# Side-chain recognition between an antibody Fv and an FDX-ACB domain

A phenylalanine at the end of a helix was the lone aromatic residue in a site otherwise made of charged, polar and aliphatic side chains. This site lay on the FDX-ACB domain of the phenylalanine–tRNA ligase beta subunit from Cupriavidus pinatubonensis, the target of a series of antibody Fv variants. Every structure and effect reported here came from computation, not measurement.

Target sequence: SKFPAAVRDLAVVVKQSVRVQDMLDSMRAALDKQGCGRFCQSLVLFDEFRPKAASAAIGADEKSLAFRVTLQDTGSTLQDETVDSAVRCMVDALGEAFQARLR

Starting Fv: VH: QVQLVQSGAEVKKPGSSVKVSCKASGGSFSNYAYHWVRQAPGQGLEYLGYIHSLYRVINYNEKFKGRVTITADKSTSTAYMELSSLRSEDTAVYYCARLGAYYYGGKTGYWGQGTMVTVSS VL: DVVMTQSPLSLPVTLGQPASISCRSSQSLVIYLGTNRLYWFQQRPGQSPRRLIYKASNRDSGVPDRFSGSGSGTDFTLKISRVEAEDVGVYYCMQGVGSHGTFGQGTKLEIK

Predicted complex (target, then binder):
């Protein structure tokens, strides 16, 4: 594509029992529902932290996950508002399904 | 249109258990989290926990951990909340709710009609 | 737990006048770039709660436009521009960012 991609990183905390593939599926479904699925070039997990003991930020039964989403439109440069709206839907989906919180 | 219909009122003895049902109609059951909230007479709202059956996610308010069990039956589109070791302070109206935003069914939140549970000796 | 504090707890209002309810959280409710996971519910006498506002400022379908939500971070406000008789009830804020939701204490709106 001749138009630039927009990249956003999400860092979230969830219970250790939450499956990463379910999170990816939930975020992808949210993009599709918003009408932004066609812009999604990639959505990947790129970092994971599993504590052995509780800390102030992350409980012992929790994990921290970082995802990278790349959005691109073949017909225009995506506006920040469109990108942010798409990401907001993904974060909403994670919160509703998994009680994910941003780190 | 989504409706959440709860089971009828119950009177229970201290030390026993109660299981409240919440049947969802008018949409996909598995795509939503179902939340449980209670309200003691004359008091405010208190959160108990939730379930998302598609992803098998269950979370509880730590205050009730060990006494509350939340489950779902996809075949009947019904969520359940069971509270054990009942005490008089558990007397309340128990609500199920779909509190989510627009992701899985638009912008409207839905609440059940409530189930009065009275715990008395 | 995230603590939600409402004020006032009792709000007598004259019909047709504005009303304002404050909600403060013990930690930020920001989930992404100015979006806050904060809800407002209305509970009319004898009824189940209903959601009025989601994400701090978005009205649910069927909610009159005299209701509006605002605020960010830890401080939020629900406003009713002109109170009507049907607005009598208890109003609750709730956060959706903690490990489980929590509600404010409630604000009882009554007509003087």
């Amino acid at each position: 594509s001749k138009f630039p991609a927009a990249v956003r990183d999400l860092a979230v905390v969830v219970k250790q029992s939450v499956r990463v593939q379910d999170m990816l599926d939930s975020m992808r479904a949210a993009l599709d529902k918003q009408g932004c699925g066609r812009f999604c070039q990639s959505l990947v997990l790129f970092d994971e932290f599993r504590p052995k003991a509780a800390s102030a930020a992350i409980g012992a039964d929790e994990k921290s996950l970082a995802f990278r989403v790349t959005l691109q439109d073949t017909g225009s440069t995506l506006q920040d508002e469109t990108v942010d709206s798409a990401v907001r839907c993904m974060v909403d989906a994670l919160g509703e399904a998994f009680q994910a919180r941003l780190r | 249109q989504v409706q959440l219909v709860q089971s009828g009122a119950e009177v229970k003895k201290p030390g026993s258990s109660v299981k409240v049902s919440c049947k969802a109609s008018g949409g996909s059951f598995s795509n939503y989290a179902y939340h449980w909230v209670r309200q003691a007479p004359g008091q405010g709202l208190e959160y108990l926990g939730y379930i998302h059956s598609l992803y098998r996610v269950i979370n509880y308010n730590e205050k009730f951990k060990g006494r509350v069990t939340i489950t779902a039956d996809k075949s009947t589109s019904t969520a359940y909340m069971e509270l054990s070791s009942l005490r008089s302070e558990d007397t309340a109206v128990y609500y199920c709710a779909r509190l989510g935003a627009y992701y899985y069914g638009g912008k409207t939140g839905y609440w059940g009609q409530g189930t009065m549970v009275t715990v008395s000796s | 737990d995230v603590v939600m504090t409402q004020s006032p707890l009792s709000l007598p209002v004259t019909l047709g006048q504005p009303a304002s309810i404050s909600c403060r959280s013990s930690q930020s409710l920001v989930i992404y770039l100015g979006t806050n996971r904060l809800y407002w519910f209305q509970q009319r006498p004898g009824q189940s709660p209903r959601r009025l506002i989601y994400k701090a400022s978005n009205r649910d379908s069927g909610v009159p436009d005299r209701f509006s939500g605002s605020g960010s971070g830890t401080d939020f406000t629900l406003k009713i521009s002109r109170v009507e008789a049907e607005d009598v009830g208890v109003y609750y804020c709730m956060q959706g960012v903690g490990s489980h939701g929590t509600f404010g204490q409630g604000t009882k709106l009554e007509i003087k």

HC and LC mark residues of the antibody's heavy and light chains, numbered sequentially along each chain; residues without a chain label belong to the target. Each step was compared with the template, the best design up to that point.

In the starting model, CDR-H2 covered the region around F98. HC Y50 hydrogen-bonded to the backbone of A97, while HC Y55 lay across D22, S26, A97 and F98. The light chain ran along the helix leading up to F98, with LC Y32 against D84, V87 and R88, and LC R37 and LC K55 in salt bridges with D92.

## Step 1: LC G101L

With LC G101L in place, predicted binding rose. The CDR-L3 glycine had made no lasting contact, and the leucine only grazed Q99. Elsewhere, HC Y47 gained a hydrogen bond to Q99 and LC I31 met L102, while HC Y103 left A30 and A93. The leucine may have acted indirectly, by filling space or stiffening its loop. This variant became the template.

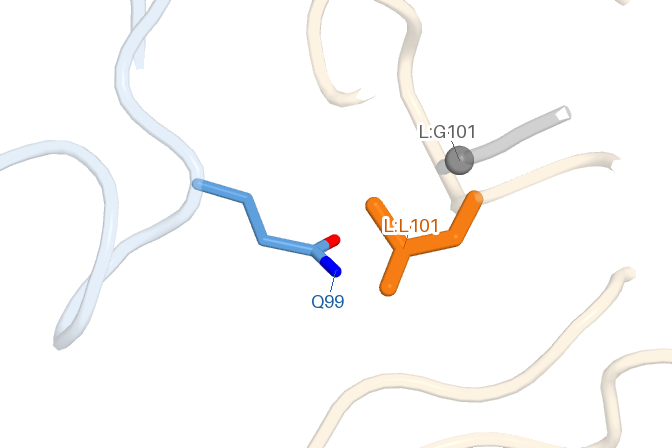
LC G101L beside target Q99, with the old side chain in gray, the new one in orange and the target residue in blue. Only one of the repeated predictions is pictured each time, with dashes for its possible hydrogen bonds; the discussion ignores those that don't recur across predictions.

## Step 2: LC R37V

Engineered into the template, LC R37V greatly loosened modelled binding. This CDR-L1 arginine had donated hydrogen bonds to the backbone of V91 and A100. With valine, the Fv could not be placed reliably on the target. A short hydrocarbon side chain has neither the reach nor the donors to serve backbone carbonyls, which probably explained the loss. The arginine was kept.

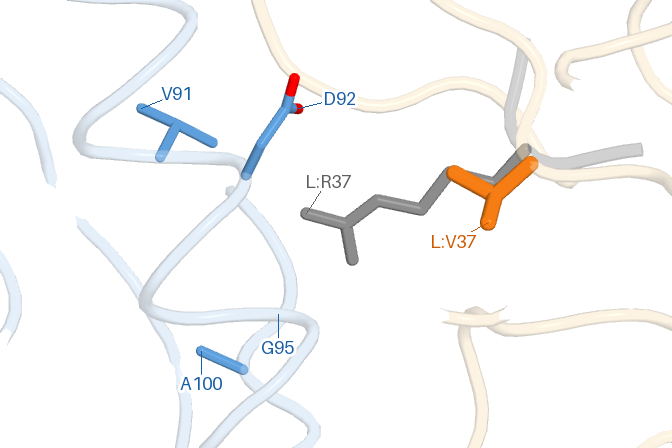
LC R37V with target V91, D92, G95 and A100.

## Step 3: HC V57F

After HC V57F, the complex was predicted to form about as readily as before. The CDR-H2 valine had rested on F98, and phenylalanine extended that contact to K15 and V18. HC Y55 gained a hydrogen bond to the S26 backbone and HC Y103 returned to A93, but HC Y47 lost its bond to Q99 and LC I31 left L102. Gains and losses apparently cancelled, and the template was unchanged.

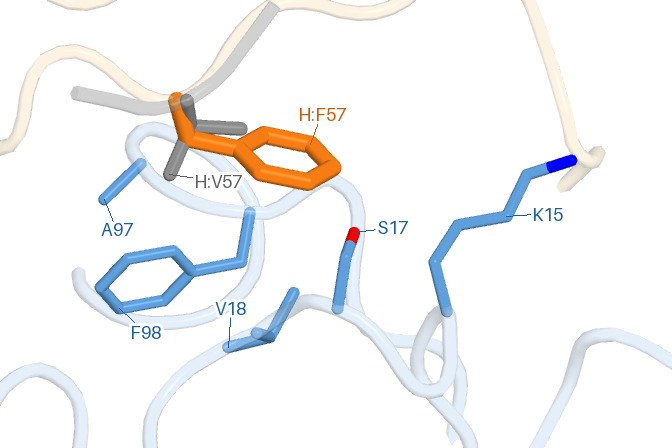
HC V57F among target K15, S17, V18, A97 and F98.

## Step 4: HC G100I + LC I31V

With HC G100I + LC I31V, computed binding increased. In CDR-H3, glycine had brushed E96, and isoleucine brushed Q99 as well. In CDR-L1, the smaller valine preserved the contact with L102. HC Y103 regained A30, while HC N59 lost its hydrogen bond to Q99. These modest shifts did not explain the gain, and neither mutation was tested alone. Both were carried forward.

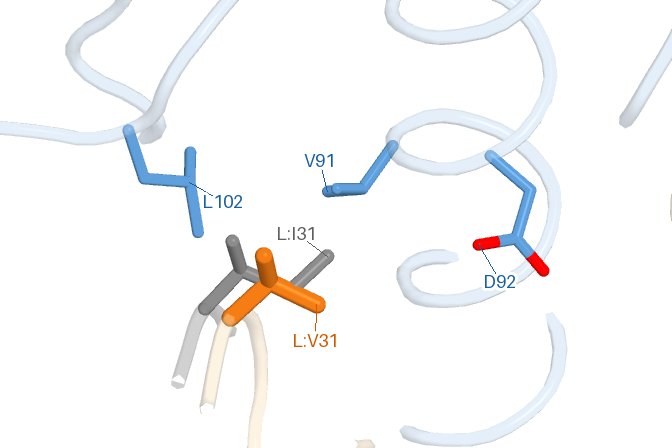
LC I31V with target V91, D92 and L102.

## Step 5: HC H52F

Introduced into the template, HC H52F tightened predicted binding. Histidine and phenylalanine both lay against A97 from this CDR-H2 position, but a wholly nonpolar ring was plausibly the better partner for an alanine methyl group. HC Y55 also reached D25, and LC L33 settled against R88. The phenylalanine joined the template.

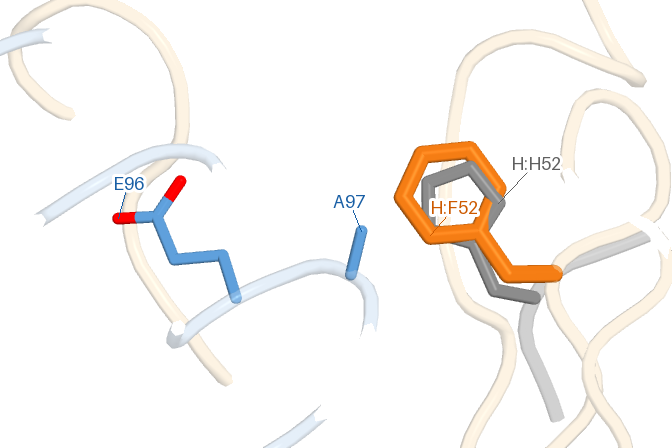
HC H52F next to target E96 and A97.

## Step 6: LC K55N

When the binder carried LC K55N, its complex was expected to form less readily. The CDR-L2 lysine had made a salt bridge with D92, whereas the shorter, neutral asparagine found no steady partner. The contacts of HC Y55 with D25 and of LC L33 with R88 also disappeared. Loss of the charge pair was the simplest explanation, and lysine stayed.

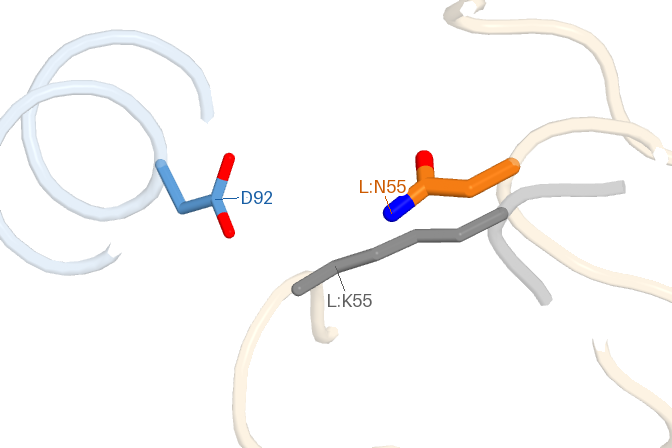
LC K55N opposite target D92.

## Step 7: HC Y50N

With HC Y50N in place, modelled binding fell. The CDR-H2 tyrosine had hydrogen-bonded to the A97 backbone while pressing against A97 and Q99. Asparagine merely skimmed Q99: although able to form hydrogen bonds, it seemed too short to make this one. HC N59 moved against Q99, but HC Y55 left D25 and LC L33 left R88. The template retained tyrosine.

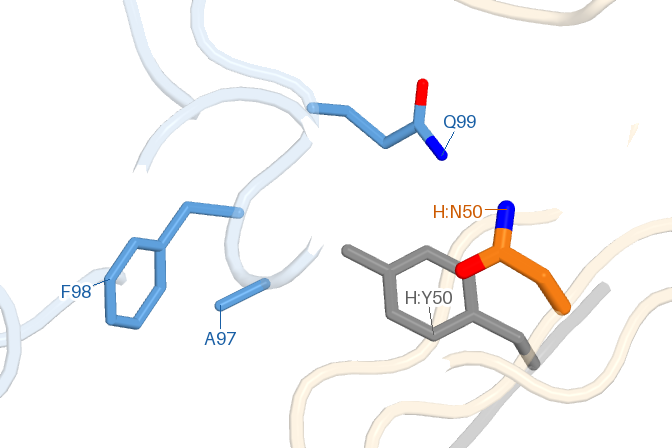
HC Y50N with target A97, F98 and Q99.

## Step 8: HC Y55K

The HC Y55K mutation sharply weakened predicted binding. This CDR-H2 tyrosine had spanned neighbouring helices, touching D22, D25 and S26 on one and A97 and F98 on the other. The lysine variant yielded no dependable arrangement of the complex. The nearby aspartates might have seemed to invite a positive charge, but a flexible amine-tipped chain apparently could not replace the broad face of a ring. The mutation was dropped.

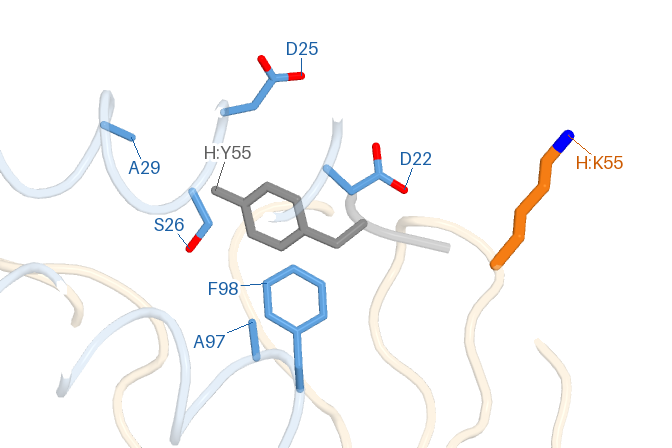
HC Y55K, laid onto the template's pose, with target D22, D25, S26, A97 and F98.

## Step 9: HC F52I

After HC F52I, the complex was predicted to form far less readily. Phenylalanine had covered A97, and with isoleucine the position of the Fv became uncertain. Histidine and phenylalanine had both supported a complex, so the position appeared to need a flat ring more than hydrophobicity alone. A side chain branched close to the backbone may have fitted poorly. Phenylalanine remained.

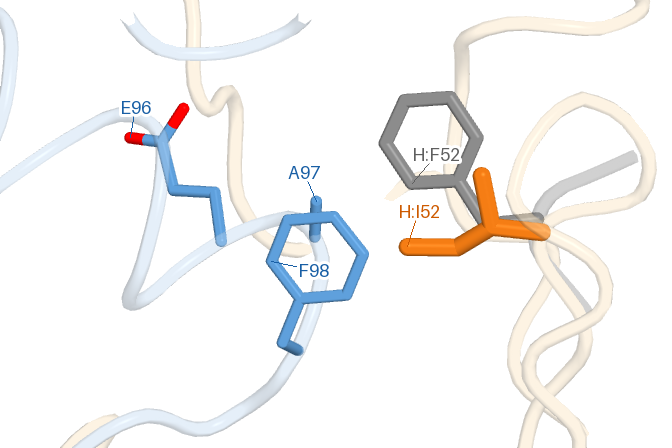
HC F52I, superimposed on the template's pose, beside target E96, A97 and F98.

## Step 10: LC R37D + LC K55I

With LC R37D + LC K55I, computed binding fell steeply. In the template, the arginine had hydrogen-bonded to the V91 backbone and the lysine had paired with D92. The variant had no well-defined binding mode. It removed both positive charges and set a carboxylate near an acidic residue, a probable source of repulsion. The pair's effects could not be separated, although other single mutations at each position had also been unfavorable. Neither was kept.

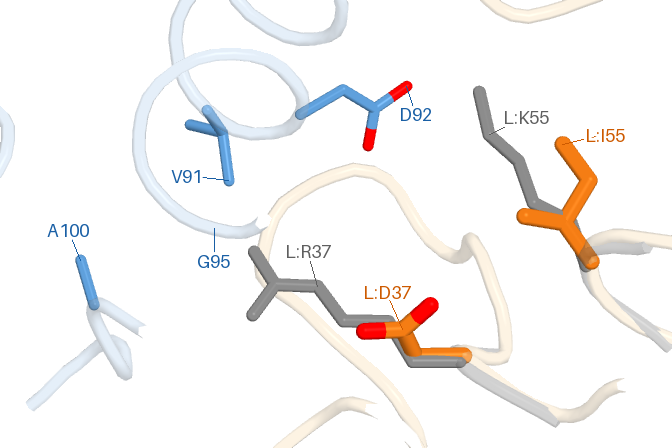
LC R37D + LC K55I, laid onto the template's pose, with target V91, D92, G95 and A100.

## Step 11: HC A101G

Engineered into the template, HC A101G roughly preserved predicted binding. Alanine and glycine alike made only glancing contact with E96 from CDR-H3, although the adjacent HC Y102 lost its packing against that glutamate. The methyl group seemed to contribute little, and the template stayed as it was.

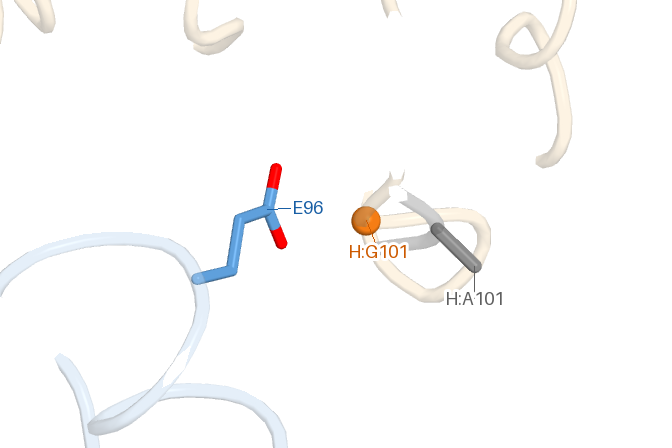
HC A101G near target E96.

## Step 12: HC Y103A

With the binder carrying HC Y103A, the complex was expected to form about as readily. This CDR-H3 tyrosine had only brushed K33 and E96, and alanine made similarly faint contact with A30, C89, D92 and E96. Unlike the closely packed rings of CDR-H2, this one appeared dispensable. Removing it brought no advantage, so it stayed.

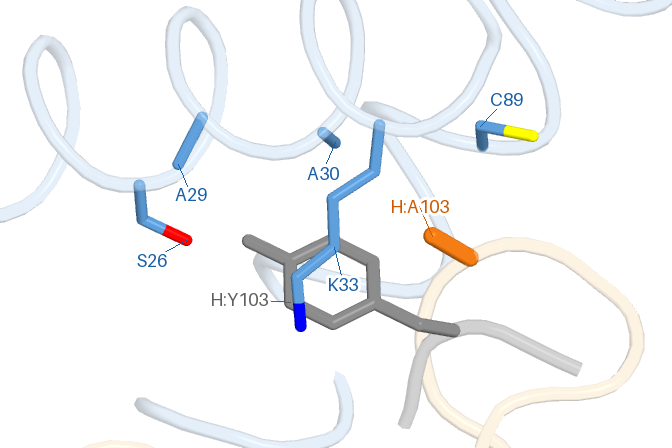
HC Y103A with target S26, A29, A30, K33 and C89.

## Step 13: HC Y103L + LC H100Y

With HC Y103L + LC H100Y in place, modelled binding declined. Leucine exchanged the tyrosine's light contact with K33 and E96 for packing against A29 and A30. In CDR-L3, the new tyrosine grazed Q99 just as histidine had. The contacts did not account for the decline, and neither mutation could be blamed individually. Both were set aside.

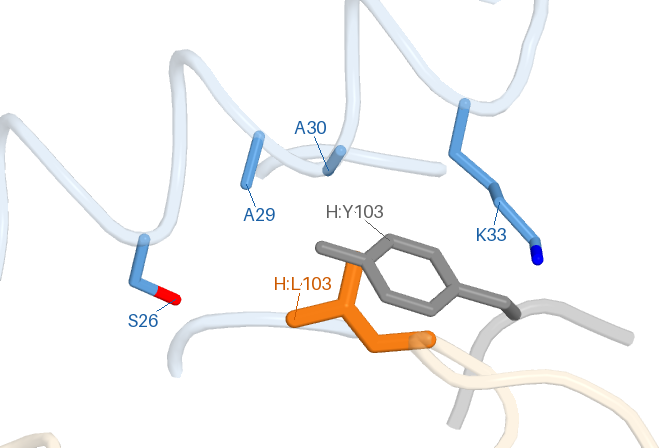
HC Y103L with target S26, A29, A30 and K33.

## Step 14: LC L101D

Introduced into the template, LC L101D severely loosened predicted binding. Leucine had made only slight contact with Q99, yet the aspartate variant could not be positioned with confidence. Since glycine had supported a complex earlier, lost bulk seemed an incomplete explanation. A carboxylate may have been costly to shield from water, or may have disturbed CDR-L3. Leucine was retained.

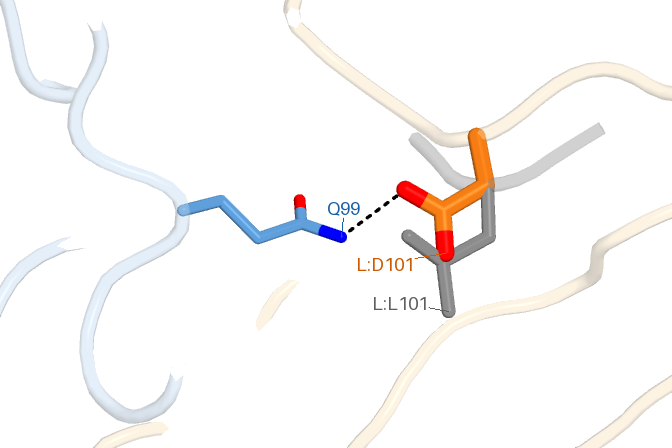
LC L101D, superimposed on the template's pose, beside target Q99.

## Step 15: LC T35D

After LC T35D, the complex was predicted to form more readily. The CDR-L1 threonine had scarcely reached R88 in the template, whereas aspartate lay against it and formed a salt bridge. That pairing apparently outweighed the like charge of nearby D92. LC K55 added packing against D92, while HC Y55 left D25 and HC Y102 left E96. The mutation was adopted.

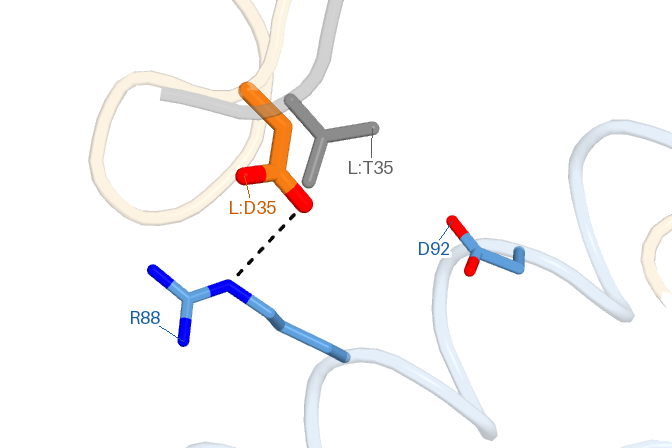
LC T35D with target R88 and D92.

## The resulting design

The best design combined HC H52F + HC G100I + LC I31V + LC T35D + LC G101L. Its predicted binding was far stronger than that of the starting Fv, and its interface was modelled with confidence.

Final Fv: VH: QVQLVQSGAEVKKPGSSVKVSCKASGGSFSNYAYHWVRQAPGQGLEYLGYIFSLYRVINYNEKFKGRVTITADKSTSTAYMELSSLRSEDTAVYYCARLIAYYYGGKTGYWGQGTMVTVSS VL: DVVMTQSPLSLPVTLGQPASISCRSSQSLVVYLGDNRLYWFQQRPGQSPRRLIYKASNRDSGVPDRFSGSGSGTDFTLKISRVEAEDVGVYYCMQGVGSHLTFGQGTKLEIK

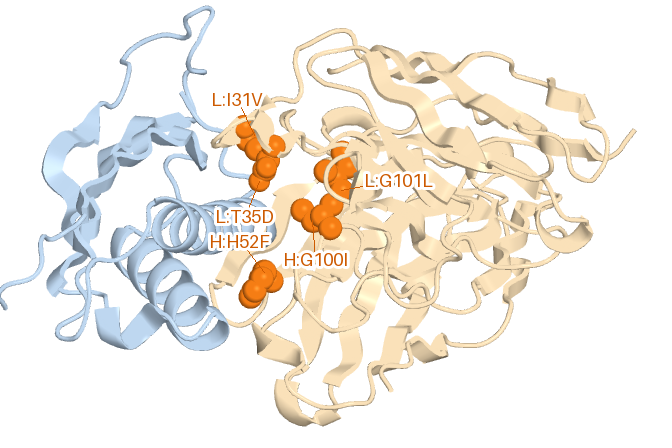
The whole final complex, with the target in pale blue, the binder in pale orange and the side chains that differ from the start as orange spheres.

## What the target asked of a binder

Around A97 and F98, the predictions favored aromatic side chains: tyrosine at HC 50 to reach the A97 backbone, phenylalanine at HC 52 to cover E96 and A97, and tyrosine at HC 55 to span the helices. In the light chain they favored charges matched to local partners, with aspartate at LC 35 facing R88, lysine at LC 55 facing D92, and arginine at LC 37 bonding to the target backbone, at A100 in the final model. LC Y32, nestled among L10, V87, R88, V91 and L102, and HC R56, paired with D22, also belonged to that interface but were never varied.

Leucine was preferred at LC 101, as was the combination of HC I100 and LC V31. HC 57, HC 101 and HC 103 each tolerated the single mutation tried. The predictions argued against replacing the CDR-H2 rings with nonaromatic side chains, removing the positive charges near D92, or placing an acid at LC 101.